# A minibinder for a Planctomycetaceae effector-binding domain

The target was the effector-binding domain of a bacterial transcription activator from Planctomycetaceae.

Target sequence: MQEFKVIPHQSIGPIHLGMLRDNVRQIFGYPNSVEQAHVKWGIHWPDRDFFFRNAFQVTYNSEFEVTHIEVASEPDYVVTFAGINVHTANPREVIAALEKLAPVDNEFREYPVNLWSPDLDLNLFRSQTNDGNFETIGISIPTS

Starting binder: KRRQLYALLQKARRLIQRALASGDSAGRRVNVPFDDDDDDDDVDDAAFAGSTFSFGDYSLLLREAIAEYRAR

Predicted complex (target, then binder):
């Protein structure tokens, strides 16, 4: 129904990296669930909002600026990257479009379940590594 | 720290993969059940027991692992 375009370093649909949480909530309304920031297992788990039955997940820093957006498929929207439906297109076509823009790090240990593009700060996740469609796509602020 | 982070990452990945394979909207946000089979061979599942988990949690662990990987 809605098209949410993935633009590396910038946005997924109307939600931008660096956007304030209040502005995100103005755009999407109240989240259907929330995770408060906490520390567990020595990991800092940030504040997060969940939208669209938890499929659209937005992560914030301590200043409540968006640092990461991760999106699964959902009936209310379609997610596109380089004009390609991320979740329904042939995954080889999605990979080819990604690699046309920047290399995938195939030495990172989550490869090929998670395809990470360091230059784009973008990841693609799929549970079925050979011919499985991608379940989620995410973008973040720089990791270093 | 690095080995602990990667173990958590792999646990999270397996939990999300199992949830997605079950065919519901799993993986978006799931409760991690108590693993009554902790005596089998998967001690690290107990670290997640009783928690809520999502593919966003996997992605956070992924970003932490990426930061550790790049720092080499």
């Amino acid at each position: 129904m809605q098209e949410f375009k993935v633009i590396p370093h910038q946005s997924i649909g109307p939600i931008h990296l660096g956007m304030l949480r209040d502005n995100v909530r103005q755009i999407f309304g109240y989240p259907n669930s929330v995770e408060q920031a906490h520390v567990k297992w020595g990991i800092h788990w940030p504040d997060r909002d969940f939208f669209f039955r938890n499929a659209f997940q937005v992560t914030y820093n301590s200043e409540f600026e968006v640092t990461h957006i991760e999106v699964a498929s959902e009936p209310d929207y379609v997610v596109t990257f380089a004009g390609i439906n991320v979740h329904t297109a042939n995954p080889r076509e999605v990979i080819a479009a990604l690699e046309k823009l920047a290399p995938v790090d195939n030495e990172f240990r989550e490869y090929p379940v998670n395809l990470w593009s360091p230059d784009l700060d973008l990841n693609l996740f799929r549970s079925q590594t050979n011919d499985g469609n991608f379940e989620t796509i995410g973008i973040s602020i720089p990791t270093s | 720290k690095r080995r602990q982070l990667y173990a958590l990452l792999q646990k999270a990945r397996r939990l999300i993969q199992r949830a997605l394979a079950s065919g519901d909207s799993a993986g978006r946000r799931v409760n991690v059940p108590f693993d009554d089979d902790d005596d089998d061979d998967d001690v690290d599942d107990a670290a997640f027991a009783g928690s809520t988990f999502s593919f966003g949690d996997y992605s956070l662990l992924l970003r932490e692992a990426i930061a550790e990987y790049r720092a080499r």

All structures and binding changes described here were computed, not measured.

## The second helix and the loop

For this binder, F to H at position 48 with Y to F at position 69 was predicted to hinder binding. Binder F48 had rested against target W41, while Y69, on the second helix, hydrogen-bonded to target D105. Phenylalanine lacks that hydroxyl, but the mutant could not be placed reliably, so neither edit could be singled out.

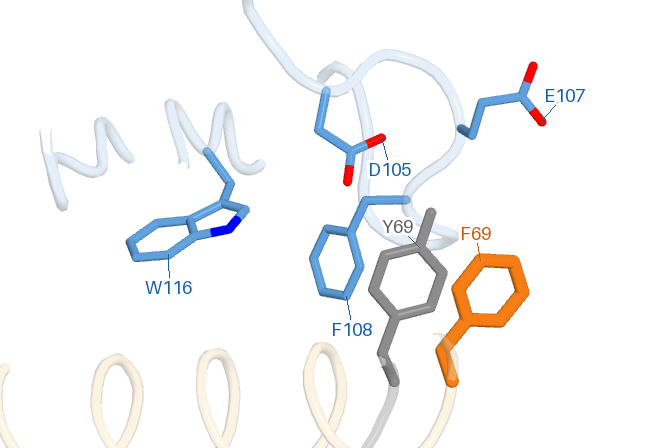
Y to F at position 69 near target D105, F108 and W116, with old side chains gray, new ones orange and target residues blue. Dashes in these pictures mark polar contacts in a single prediction; the discussion ignores those that don't recur across predictions.

Swapping in F to Y at position 55 and L to E at position 62 left a weaker predicted binder than the parent, the best design so far. Binder L62 had packed against target F108 and E110, probably poor company for a carboxylate. Binder F55 had lain over target A72 and T136, and the uncertain pose obscured whether a hydroxyl fitted there.

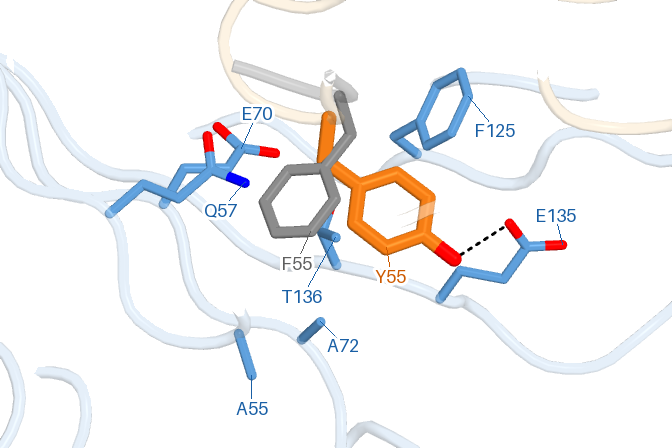
F to Y at position 55, beside target Q57, E70, A72 and T136.

With Y to H at position 6 and R to F at position 28, expected binding was weaker than the parent's. Binder Y6, on the first helix, had leaned on target R109, and loop residue R28 had paired with target E74. No dependable complex emerged to explain the decline.

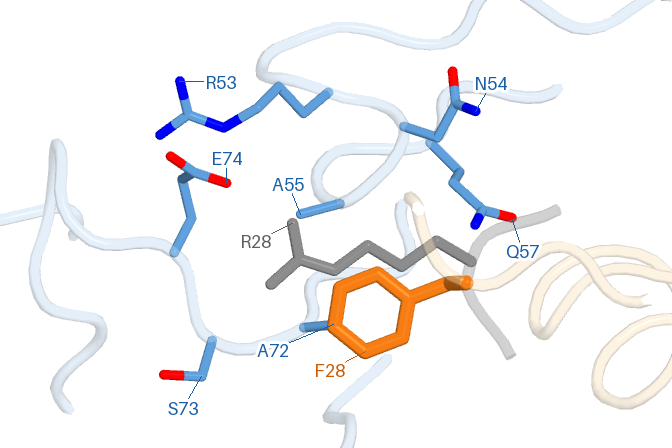
R to F at position 28, near target R53, N54 and E74.

Combining R to A at position 28 with R to H at position 29 hindered binding in the model. Binder R29 had hydrogen-bonded to target S33 and formed a salt bridge with E35. Shorter, mostly neutral histidine would struggle to replace it, although the pose was too doubtful to confirm this.

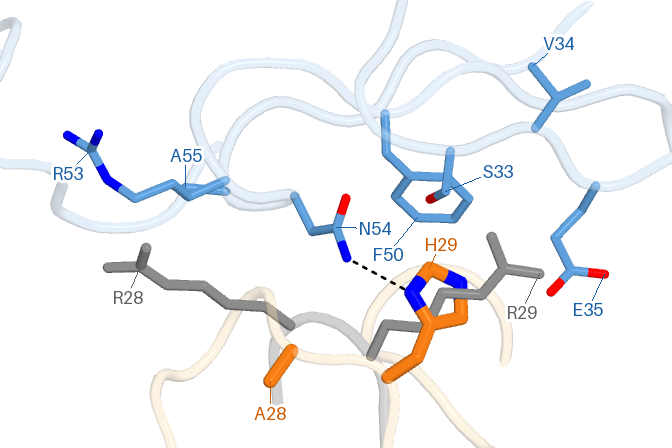
R to A at position 28 and R to H at position 29, near target S33, E35 and N54.

## The two helices

Swapping A to L at position 67 left an about equally good binder, by prediction. The leucine reached target T143, where alanine had made no lasting contact, but this apparently added little and the edit was not kept.

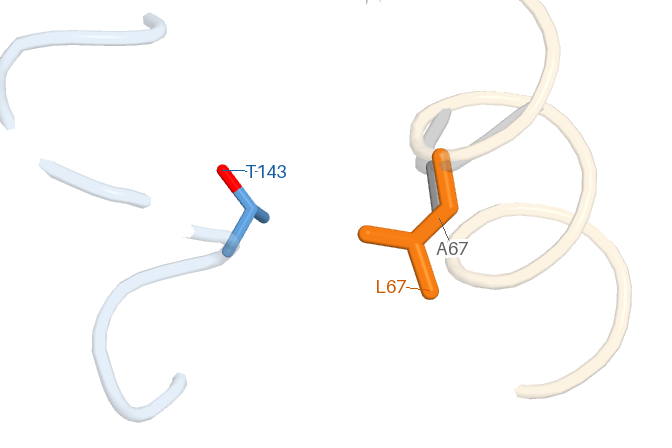
A to L at position 67, beside target T143.

For the mutant with L to A at position 5, expected binding was weaker than the parent's. Binder L5 had only grazed target I43, yet shortening it left the pose unresolved. So light a contact did not explain the result.

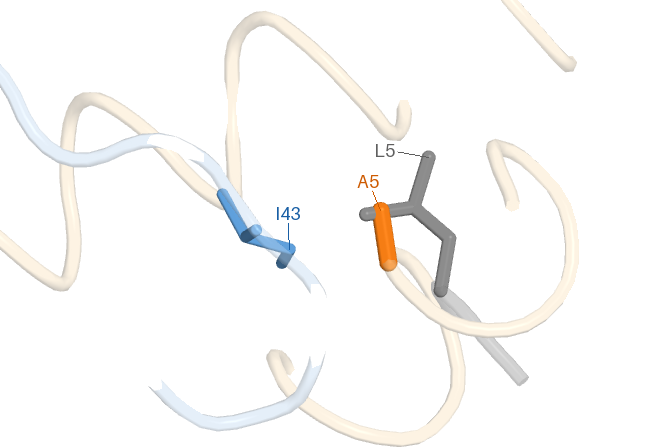
L to A at position 5, beside target I43.

Changing R to Y at position 63 was predicted to help binding, and this mutant became the parent. The arginine had packed against and hydrogen-bonded to target H68. Tyrosine kept the packing, extended it to target S140 and T143, and hydrogen-bonded to N123. A flat ring with a polar tip seemed well suited to this partly polar surface.

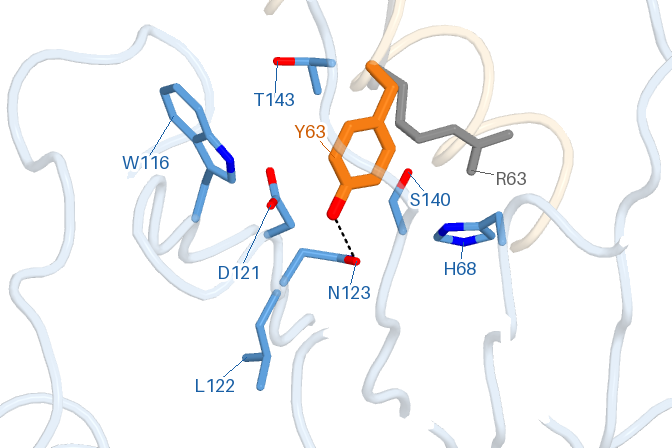
R to Y at position 63, among target H68, N123, S140 and T143.

Swapping in Y to W at position 6 and Y to R at position 63 left a far weaker predicted binder. Tryptophan still lay against target R109, but the restored arginine gave up target N123, S140 and T143. Given the preceding mutant, the reversion was the likelier cause.

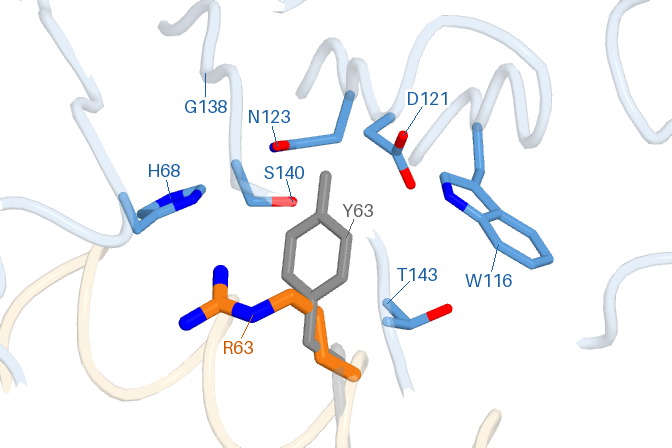
Y to R at position 63, among target H68, N123, S140 and T143.

With L to V at position 60 and I to P at position 66, expected binding fell far below the parent's, with no trustworthy pose. Binder L60 had covered target W45 and P46, and I66 had met target F108 and W116. I suspected the proline, which lacks the backbone NH a helix needs.

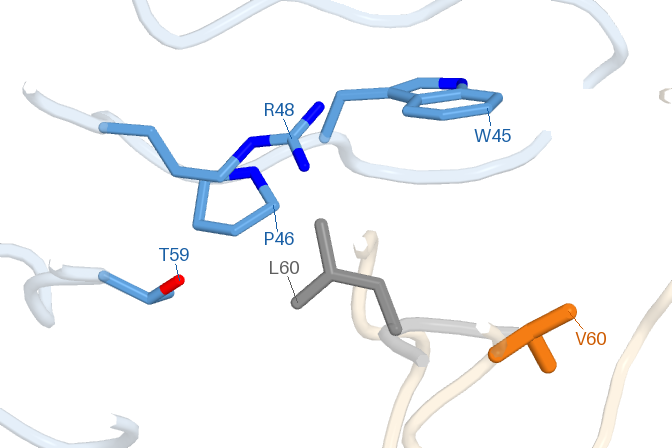
L to V at position 60, near target W45, P46 and R48.

## The loop and the adjoining helical surfaces

Together, Y to W at position 6 and R to E at position 28 were binding-neutral in the model, and were not kept. Binder W6 touched target F108 as well as R109. E28 abandoned the arginine's contacts, including the salt bridge to target E74, but escaped its likely repulsion from target R53. That elaborate network was apparently dispensable here.

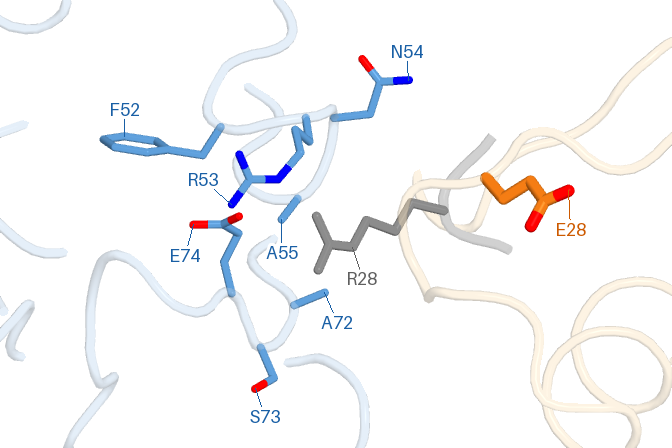
R to E at position 28, near target R53, S73 and E74.

Swapping in R to T at position 29 and D to E at position 57 left a much weaker predicted binder. Threonine hydrogen-bonded to target N54 but lost the salt bridge to E35. Binder E57 traded the aspartate's partner, target R48, for K40 and approached the like-charged E35. Either disturbance could have been costly.

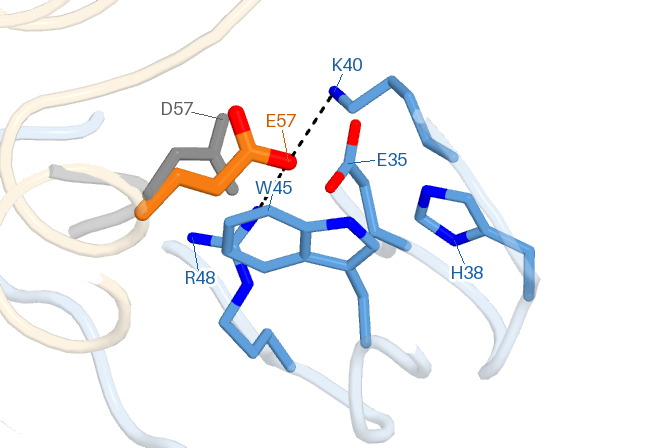
D to E at position 57, among target E35, K40, W45 and R48.

For the mutant with L to H at position 9 and Q to Y at position 17, expected binding was far weaker than the parent's. Binder L9 had lain along target R109 and E110, and Q17 had hydrogen-bonded to the backbone of target S127. Rings may have fitted poorly, but no reliable pose showed how.

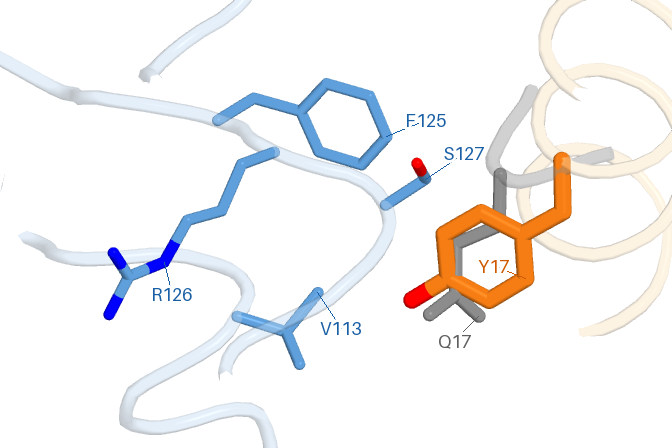
Q to Y at position 17, near target V113, F125 and S127.

## The front of the second helix and its surroundings

Pairing S to T at position 54 with F to S at position 55 was predicted to hinder binding severely. Binder T54 lost the hydrogen bond to target Q57. Binder S55 merely brushed target T136, where phenylalanine had also covered A55, Q57, E70 and A72, so vacated space was a plausible cause.

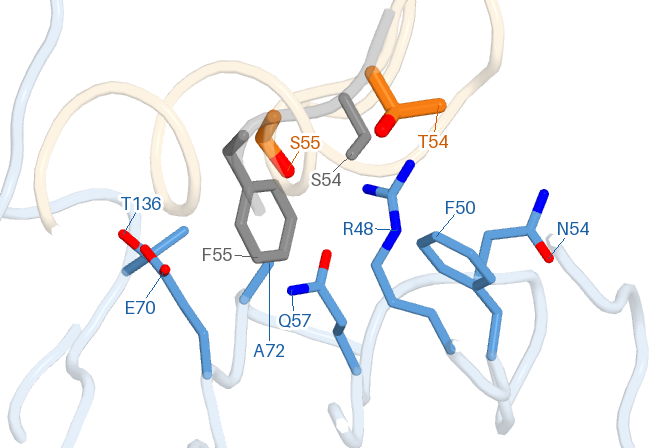
S to T at position 54 and F to S at position 55, near target Q57, E70 and T136.

Swapping in D to S at position 57 and L to N at position 61 left a far weaker binder in the calculation, its placement uncertain. Both original residues had packed on target W45, and the aspartate had paired with target R48. Small, neutral, polar replacements probably offered too little of either the charge or the nonpolar surface.

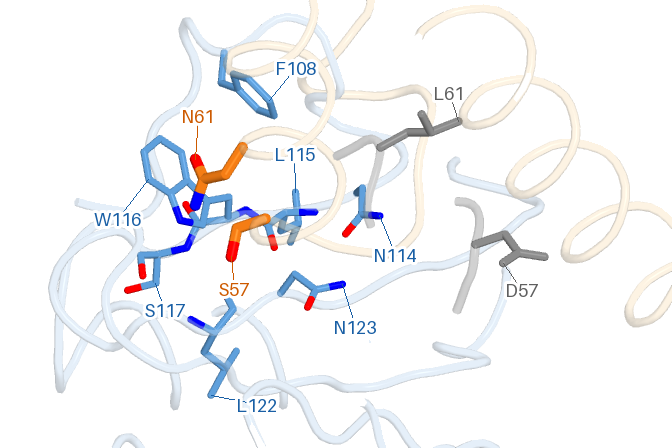
D to S at position 57 and L to N at position 61, overlaid on the parent's pose, with target F108, W116 and N123 drawn.

With A to V at position 26 and F to H at position 55, expected binding was stronger than the parent's, and both edits were carried forward. Binder V26 reached target A72, E135 and T136, where alanine had found no steady partner. Binder H55 packed on target E70 and F125 and hydrogen-bonded to T136. The pair seemed to share the phenylalanine's former site, so neither earned sole credit.

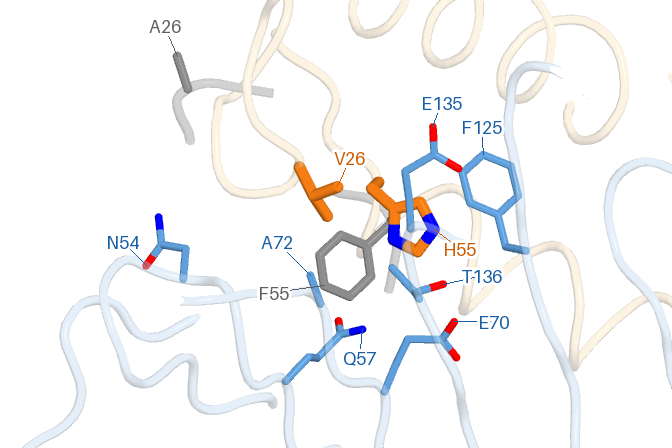
A to V at position 26 and F to H at position 55, near target A72, F125, E135 and T136.

Combining L to V at position 60 with E to Q at position 64 helped predicted binding and gave the next parent. Valine retained leucine's contacts with target W45, P46 and R48, supporting my earlier suspicion of the proline. Binder Q64 hydrogen-bonded to the backbone of target H44, which glutamate had only skimmed. An amide can donate a hydrogen bond where a carboxylate cannot, though the edits were not separated.

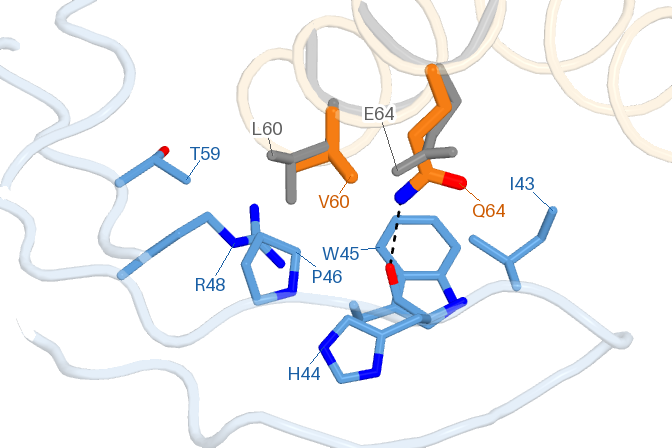
L to V at position 60 and E to Q at position 64, near target H44, W45 and P46.

Swapping in S to N at position 54 and A to Y at position 65 left a weaker predicted binder. Position 54 remained largely unengaged, while binder Y65 reached target F108 and R109. Binder L9 lost target R109, however, and Y58 lost its packing on target E110, suggesting that the ring displaced useful contacts.

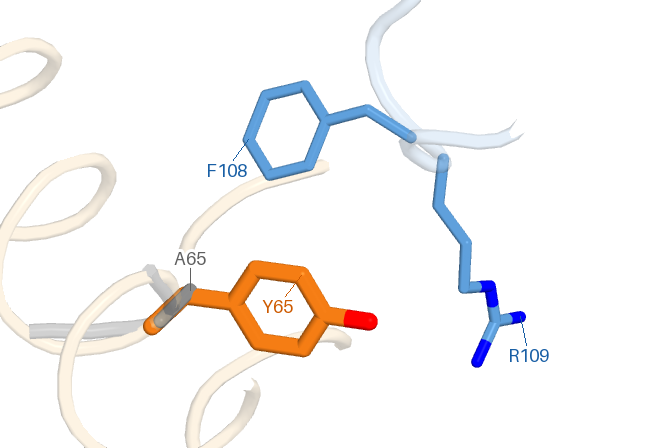
A to Y at position 65, beside target F108 and R109.

## What the target wants

The best design carried V26, H55, V60, Y63 and Q64, and was predicted to bind far better than the start, with a confidently modelled interface.

Final binder: KRRQLYALLQKARRLIQRALASGDSVGRRVNVPFDDDDDDDDVDDAAFAGSTFSHGDYSVLLYQAIAEYRAR

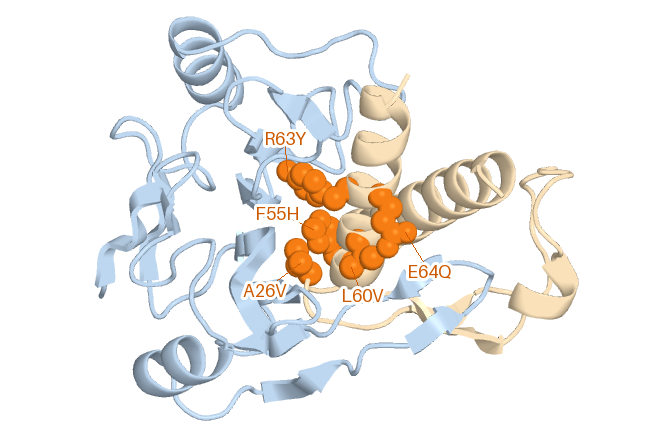
The final complex, with the target pale blue, the binder pale orange and changed side chains as orange spheres.

The predictions favored a second helix that combined packing with well-placed polar groups. The clearest preference was tyrosine over arginine at binder position 63, facing target H68 and N123. Binder V26 with H55 suited the patch around target T136, and V60 with Q64 suited target H44 to P46.

They also favored keeping nonpolar binder residues at 60 and 61 over target W45, and at 62 and 66 against target F108, along with L5, L9 and Q17 on the first helix. Binder R29 and D57 supplied charges matching target E35 and R48. Apart from L5, these retained residues were tested only in paired edits.

The changes to avoid, with the same caution, were proline within the second helix, acid at binder position 62, a tiny side chain at 55 and bulk at 65. Extra contact alone did not ensure better predicted binding.